# Reading an antibody interface on a TIGR02647 family protein

The surface this antibody Fv covers is a patchwork of helices and loops on a TIGR02647 family protein from Gammaproteobacteria. It presents charged side chains, nonpolar groups and exposed backbone. The structures and binding effects described here come from computational prediction, and none has been measured.

Target sequence: MPYHDNVVDELNLLVKFNLRSMQEGIKVHHDAEISLVEAAERLHSKGMITQIDGGYLTDRGVETAEKAHALVAALEVKMY

Starting design: VH: QVQLVQSGAEVKKPGSSVKVSCKASGGTSNYYPIKWVRQAPGQGLEWMGGILPNTGVADYNQRFKGRVTITADESTSTAYMELSSLRSEDTAVYYCARSDYSRSHPIGLAYWGQGTLVTVSS VL: DIVMTQTPLSLSVTPGQPASISCRSSQSLLTELGFNRLHWYLQKPGQSPQLLIYFASNRFSGVPDRFSGSGSGTDFTLKISRVEAEDVGVYYCMQSRYLPKTFGQGTKLEIK

The predicted pose of the binder on its target:
Amino acid sequence: MPYHDNVVDELNLLVKFNLRSMQEGIKVHHDAEISLVEAAERLHSKGMITQIDGGYLTDRGVETAEKAHALVAALEVKMY
Amino acid sequence: QVQLVQSGAEVKKPGSSVKVSCKASGGTSNYYPIKWVRQAPGQGLEWMGGILPNTGVADYNQRFKGRVTITADESTSTAYMELSSLRSEDTAVYYCARSDYSRSHPIGLAYWGQGTLVTVSS
Amino acid sequence: DIVMTQTPLSLSVTPGQPASISCRSSQSLLTELGFNRLHWYLQKPGQSPQLLIYFASNRFSGVPDRFSGSGSGTDFTLKISRVEAEDVGVYYCMQSRYLPKTFGQGTKLEIK
């Protein structure tokens, strides 16, 4: 299988950091879905985000998030 | 207020190692990456690498392959850069620096230490 | 590695006159979100570098409005509308889109 559920959850979270937002950082609440909480923990352990529950993108996180965003944009299906 | 205070100047012989410290103060610093940049006398700036202190995950410029080790001690809010197998061309001022952020993205190296002169001479 | 090329490498300016510094990158610094990961620094004599401009055109806190940045993609410009004595030093551009981060070679600004 080329994409595991864990990787998809991590990609989905990374894309949220790449949104145009006036807010300072992102926080995944401890009572959010378990898959999302664990995705944040995995991203943090990989050095992609600054906190175990979110925070800011690191330089490594920025590079990965930009790649994830580009893939999603390329795969978007348009009607007509 | 963010401050980065570095260890003092060092004189080293070729083939030895140097370890420069960078203590972050004036805020909650352990989840902000610390970067290292050096400047040889009369030369430009060269990015060496960085570390996220709360994970210990480091990134390195491959130009220093195998000679640089960047670490952090979260309990003291101190990052370290160790450069081994020193050569005369490693004579430089070594800076630590930290980004600031806008909309969850790093905006560049906003806060700099005072610099640490390392002189390598026989 | 992304090569950052600055021109000129030095310039000598009469106080009160404008100055302009160019920076060119070997690859586009424009992200998918529509902003450029290009930053400008000033290193005054005997001092650590200081951040002037981030994301090509945004002044960092405390930077006088006589400093402005422009450009996109591969070509960027830093302008000083009226040079003052305290503007003396070396100016560097830096890209942060790709690892490793890379700086231009620097532009030395002197007063005539």

Binder residues are marked heavy or light and numbered sequentially along each chain. Each variant is built on the incumbent, the best design so far, and compared with it.

## 1. Light L99Y

Light L99, in CDR-L3, rests against target D59. Does the antibody bind better with L99Y?

No, it is predicted to bind worse, so leucine stays. The variant has no reliable modelled pose, leaving it a guess that tyrosine is too bulky here.

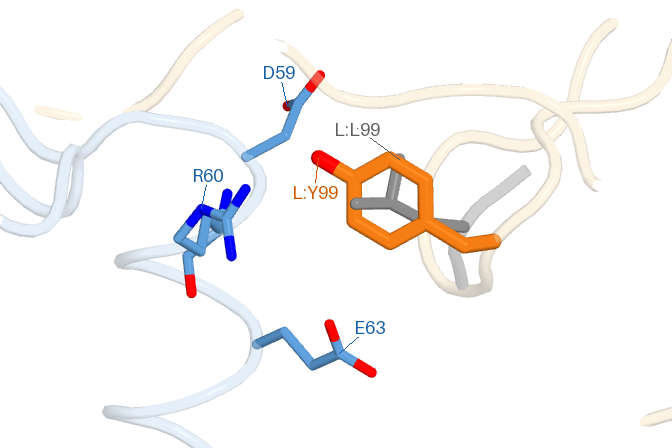
Light L99Y near target D59, R60 and E63, with the old side chain gray, the new one orange and target residues blue. In every panel, a dashed line is a polar contact in that particular model; some don't hold up in repeat predictions, and the text doesn't count them.

## 2. Heavy H105Y and P106L

In CDR-H3, heavy H105 hydrogen-bonds to target N18 and the F17 backbone and touches L57, while heavy P106 meets target V62. Is H105Y with P106L affinity-enhancing, affinity-reducing or affinity-neutral?

Strongly affinity-reducing, by prediction, and neither mutation is kept. No trustworthy pose emerges. A larger ring might crowd the site, or losing proline might loosen the loop, but the effects cannot be separated.

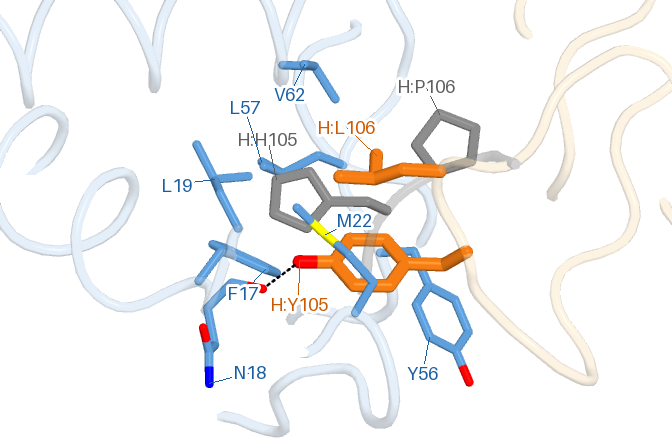
Heavy H105Y and P106L near target F17, N18, L57 and V62.

## 3. Heavy T55H and light E32K

Heavy T55 in CDR-H2 touches target H44, and light E32 in CDR-L1 lies against target H69 and A70. Would T55H with E32K be expected to raise or lower binding?

Lower it, most likely, so the incumbent stands. The modelled placement is too uncertain to show whether the added ring or the reversed charge is responsible.

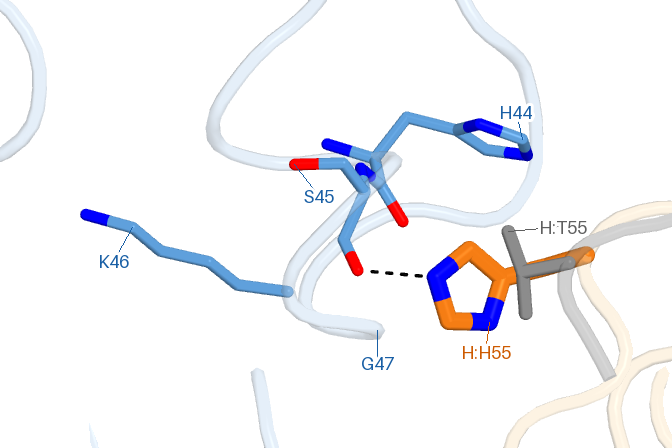
Heavy T55H near target H44, S45, K46 and G47.

## 4. Heavy Y31N

Heavy Y31, in CDR-H1, leans on target Q51. What does Y31N do to binding?

It enhances predicted binding and is carried forward. Asparagine makes no lasting target contact, but heavy L52 gains contact with target G47 and T58, and heavy R103 with target M22. Removing the ring may let neighbouring loops settle closer.

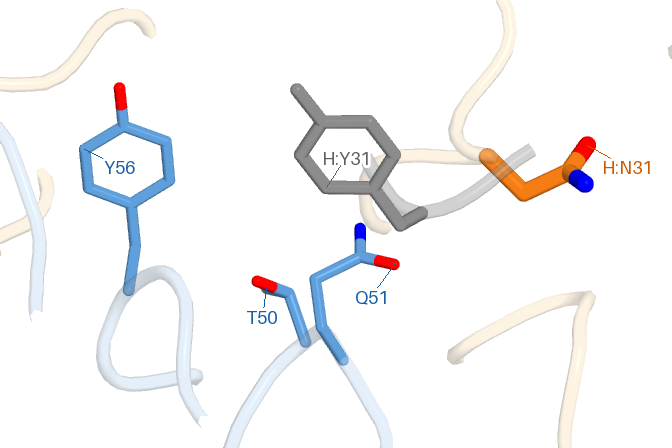
Heavy Y31N near target T50, Q51 and Y56.

## 5. Heavy L52N

Heavy L52, in CDR-H2, nestles among target G47, T50 and T58. If the budget covers only variants that improve binding, does L52N qualify?

It doesn't; predicted binding drops sharply, and leucine stays. No dependable pose is available. Asparagine is similar in size but polar, which suggests that nonpolar character matters here.

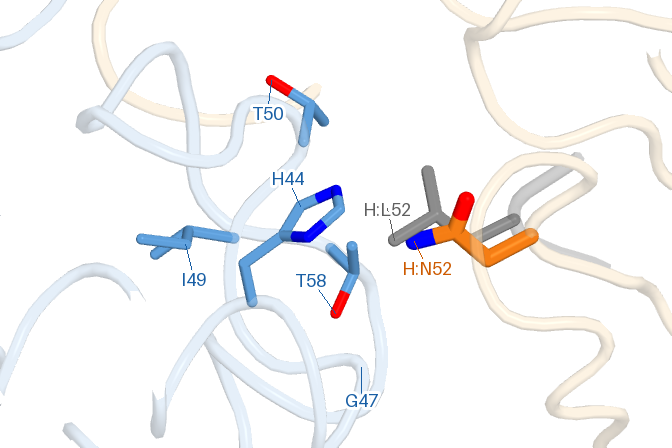
Heavy L52N near target G47, T50 and T58.

## 6. Heavy Y101I

Heavy Y101, in CDR-H3, lies against target Y56. Is binding better with Y101I?

No, it is computed to be worse, and tyrosine remains. Isoleucine only grazes target Y56. Some contacts form elsewhere, but heavy S104 stops resting on target F17 and light R37 loses its salt bridge to target E66. Contact between the aromatic rings probably helps seat the antibody.

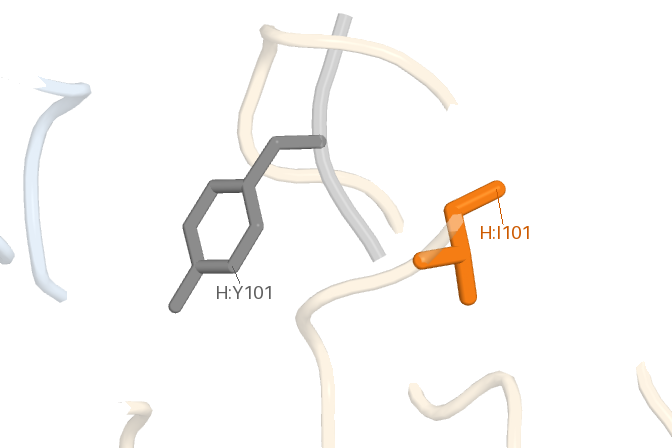
Heavy Y101I, with the old binder overlaid on the new pose and no target residue close enough to draw.

## 7. Heavy R103N

Heavy R103, in CDR-H3, touches target S21 and M22 and hydrogen-bonds to the S21 backbone. Is R103N affinity-enhancing, affinity-reducing or affinity-neutral?

Affinity-neutral in the prediction, so arginine stays. Asparagine retains only the target M22 contact, while light L33 picks up target L19. Arginine's reach and charge appear dispensable here.

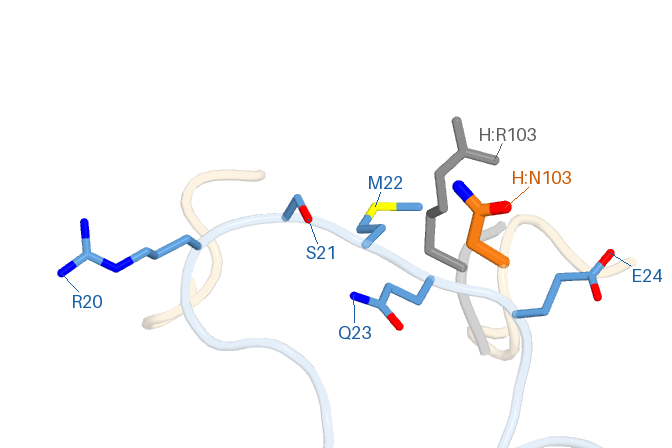
Heavy R103N near target R20, S21 and M22.

## 8. Light R37Y

Light R37, in CDR-L1, touches target V62 and forms a salt bridge with target E66. Should R37Y raise or lower binding relative to the incumbent?

It is expected to raise it, and this variant takes over. Tyrosine keeps the V62 contact and light L99 gains target R60, although both light 37 and light R97 lose their salt bridges to target E66. A ring against this helix may be worth more than charge pairing, which carries a cost in shedding water.

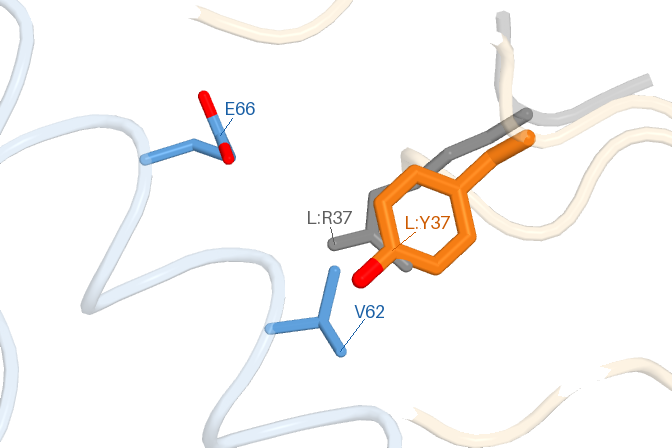
Light R37Y near target V62 and E66.

## 9. Heavy L52F

Heavy L52 still meets target G47, T50 and T58. How does L52F affect binding?

It severely impairs modelled binding and is dropped. Phenylalanine touches target H44, G47 and T50, but heavy N54 loses its hydrogen bond to H44. Despite gains elsewhere, heavy Y32 and P33 also part from target Y56 and T50, respectively. The ring seems to displace its neighbours.

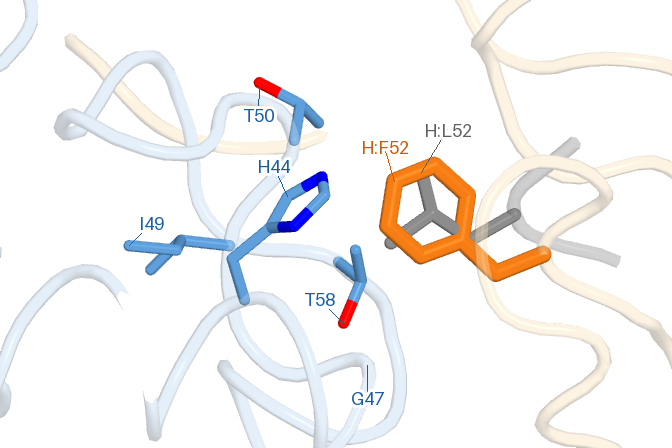
Heavy L52F near target H44, G47, T50 and T58.

## 10. Light E32L

Light E32 touches target H69 and A70, and its backbone hydrogen-bonds to target E66. Does E32L earn a place in a budget reserved for improvements?

It doesn't; predicted binding is flat. Leucine preserves these interactions and adds packing against target E66, while heavy R103 and H105 lose some contact elsewhere. The glutamate's charge appears to contribute little.

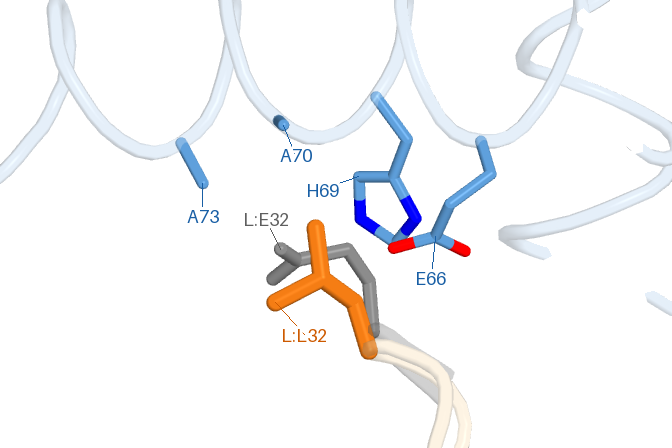
Light E32L near target E66, H69, A70 and A73.

## 11. Light L33F

Light L33, in CDR-L1, sits against target N18 and L19. Does the antibody bind better with L33F?

No, about the same by prediction, so leucine remains. Phenylalanine meets target A65, E66 and H69 instead, and heavy R103 shifts from target S21 toward L19. This looks like an even exchange of contacts.

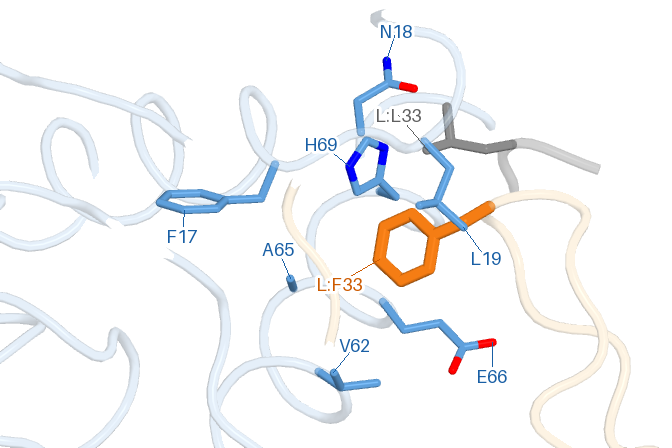
Light L33F near target N18, L19, A65, E66 and H69.

## 12. Light T31S

Light T31, in CDR-L1, touches target E66. Does T31S count as affinity-enhancing, affinity-reducing or affinity-neutral?

Affinity-enhancing, as computed, and it joins the incumbent. Serine hydrogen-bonds to target E66, and light Y37 now both touches and hydrogen-bonds to that glutamate. Removing threonine's methyl group plausibly lets both hydroxyls approach the carboxylate.

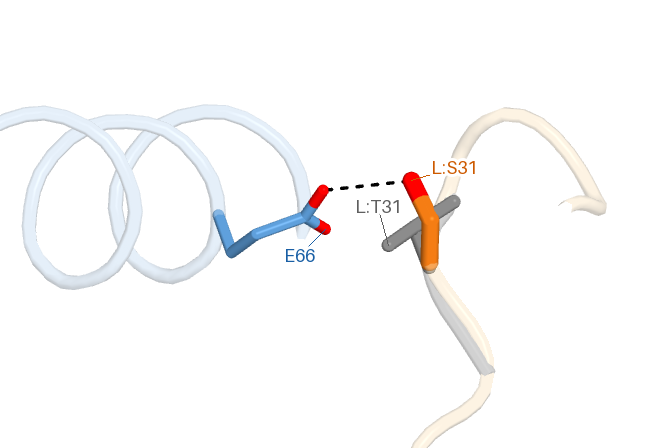
Light T31S near target E66.

## 13. Heavy S104G and light Y98K

Heavy S104 in CDR-H3 touches target F17, hydrogen-bonds to its backbone and pairs backbone to backbone with target L57. Light Y98 in CDR-L3 just brushes target E63. Would S104G with Y98K raise or lower binding?

Raise it, the prediction says, and both are retained. Glycine keeps only the L57 backbone bond, while lysine settles against target E63. Heavy H105 gains packing with target F17 and L19 but loses its hydrogen bond to N18. Glycine's flexibility or lysine's charge beside an acidic helix could help, though neither is tested alone.

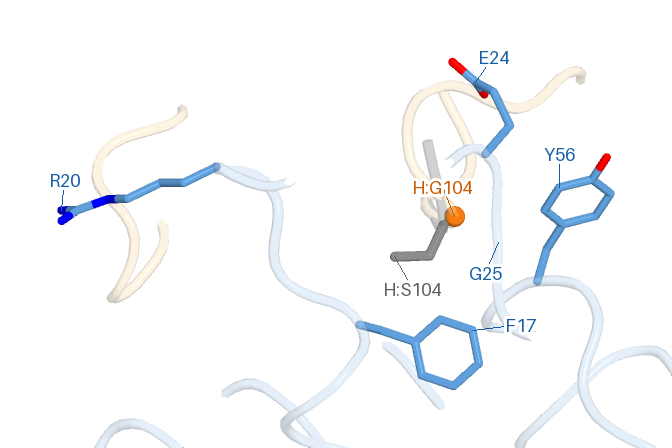
Heavy S104G near target F17, G25 and Y56.

## 14. Light Y37Q

Light Y37 lies against target V62 and E66 and hydrogen-bonds to the latter. What does Y37Q do to binding?

It impairs predicted binding, so tyrosine stays. Glutamine scarcely reaches target V62, and light S31 loses its bond to target E66. A flexible polar chain apparently cannot replace the ring's broad support.

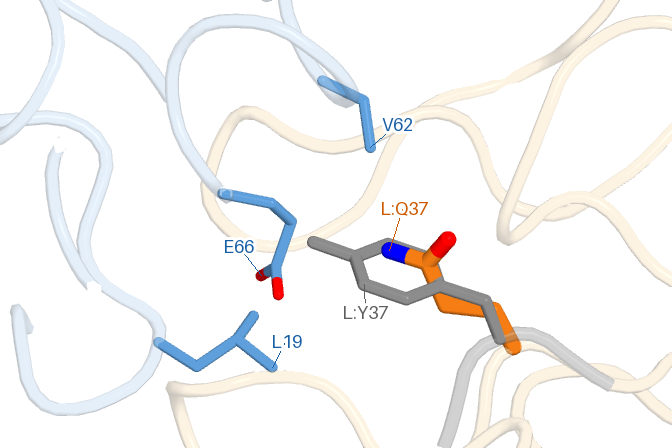
Light Y37Q near target L19, V62 and E66.

## 15. Heavy L52Y

Heavy L52 contacts target G47, T50 and T58. With funds only for stronger binders, does L52Y qualify?

It doesn't; computed binding goes down. Tyrosine finds no stable contact, and heavy N54 again loses its hydrogen bond to target H44. Together with the asparagine and phenylalanine variants, this suggests a site suited to a medium-sized aliphatic side chain.

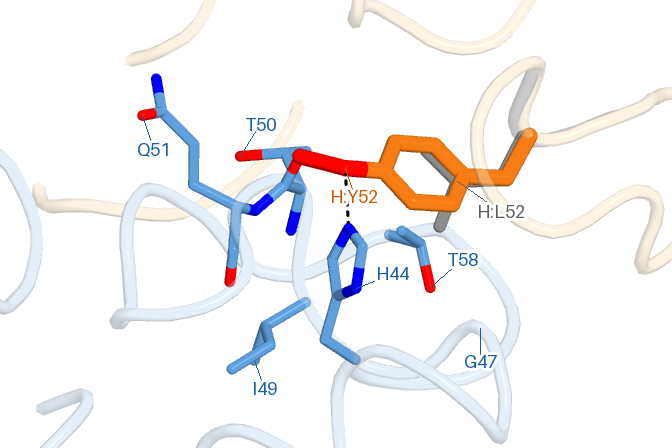
Heavy L52Y near target H44, G47, T50 and T58.

## 16. Heavy Y32Q

Heavy Y32, in CDR-H1, rests on target T50 and Y56. Is the target bound better with Y32Q?

No, modelled binding is about the same, and the incumbent holds. Glutamine only skims target T50, Q51 and Y56. The contacts do not explain why this looser fit costs so little.

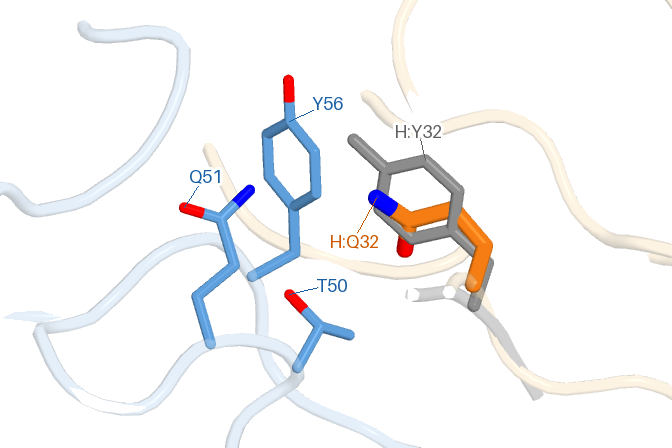
Heavy Y32Q near target T50, Q51 and Y56.

## 17. Heavy T55N, heavy H105Q and light L33T

Heavy T55 touches target H44, and heavy H105 meets target F17, L19 and L57. Light L33 contacts target N18, L19 and H69, with its backbone bonded to target R20. Are T55N, H105Q and L33T together affinity-enhancing, affinity-reducing or affinity-neutral?

Affinity-enhancing, by prediction, and all three are carried forward. Heavy N55 and light T33 keep their predecessors' packing partners and add hydrogen bonds to the backbones of target H44 and N18, respectively. Heavy Q105 retains only target L57. The new bonds may outweigh the lost contacts, but no single mutation can take the credit.

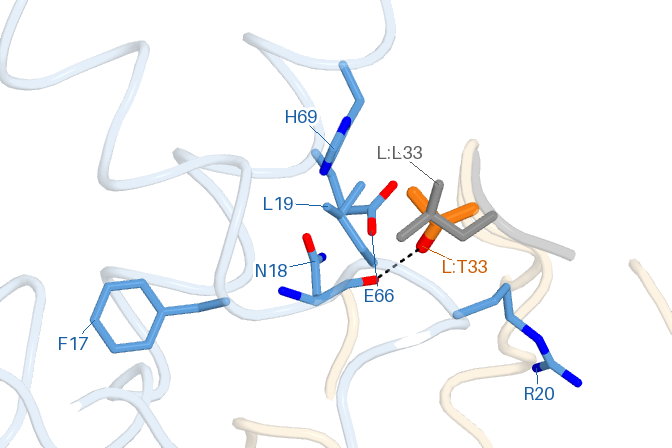
Light L33T near target N18, L19, R20 and H69.

## 18. Light Y37H

Light Y37 now hydrogen-bonds to target N18 and E66 while resting against V62 and E66. Would Y37H be expected to raise or lower binding?

Lower it, most likely, so tyrosine is kept. Histidine makes only glancing contact with target V62, and light E32 ends up near the like-charged target E66. The smaller ring is probably too short to reach tyrosine's hydrogen-bond partners.

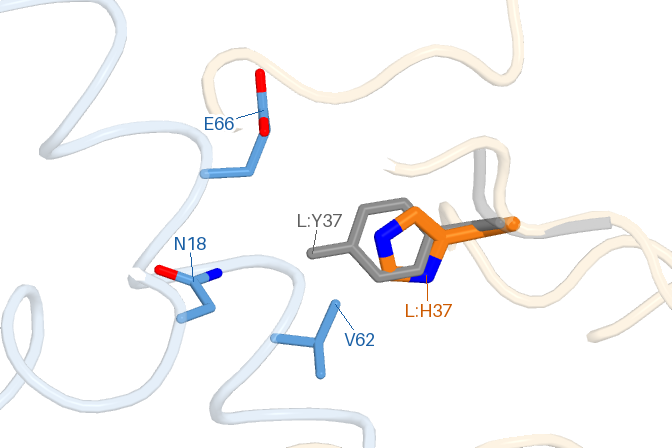
Light Y37H near target N18, V62 and E66.

## The best design and what the target wants

Variant 17 is the best overall, with predicted binding far better than that of the start. It carries heavy Y31N, T55N, S104G and H105Q, and light T31S, L33T, R37Y and Y98K.

Final design: VH: QVQLVQSGAEVKKPGSSVKVSCKASGGTSNNYPIKWVRQAPGQGLEWMGGILPNNGVADYNQRFKGRVTITADESTSTAYMELSSLRSEDTAVYYCARSDYSRGQPIGLAYWGQGTLVTVSS VL: DIVMTQTPLSLSVTPGQPASISCRSSQSLLSETGFNYLHWYLQKPGQSPQLLIYFASNRFSGVPDRFSGSGSGTDFTLKISRVEAEDVGVYYCMQSRKLPKTFGQGTKLEIK

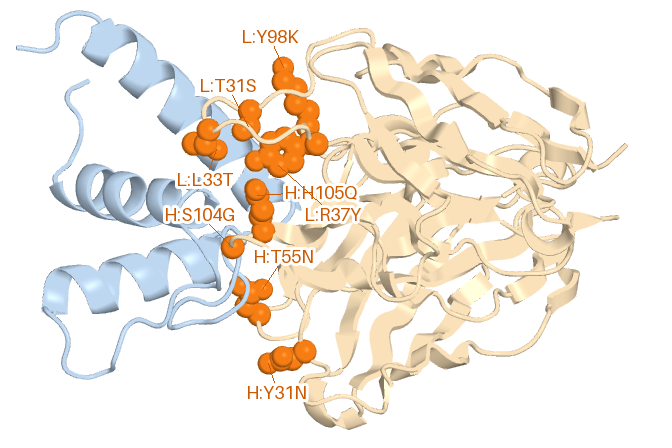
The whole final complex, with the target pale blue, the binder pale orange and side chains that differ from the start as orange spheres.

On the heavy chain, the predictions favor leucine at 52 against target T50 and an aromatic residue at 101 against target Y56. The confidently modelled final interface also retains hydrogen bonds from heavy N54 to target H44 and between the backbones of heavy 104 and target L57. Salt bridges join heavy K35 and light K101 to target D59, and heavy D59 to target R60, though no variant tests them.

On the light chain, they favor tyrosine at 37, spanning target N18, V62 and E66, with a small serine nearby at 31. Asparagine also fares better than tyrosine at heavy 31. Glycine at heavy 104, lysine at light 98 and neutral polar residues at heavy 55, heavy 105 and light 33 have support only in combination.

The predictions argue against asparagine or aromatic rings at heavy 52, against the tested replacements for tyrosine at heavy 101 and light 37, and against tyrosine at light 99. They also disfavor heavy H105Y with P106L, and heavy T55H with light E32K. Heavy 32 and 103 and light 32 and 33 tolerate the single mutations tried, so they appear to offer the most freedom.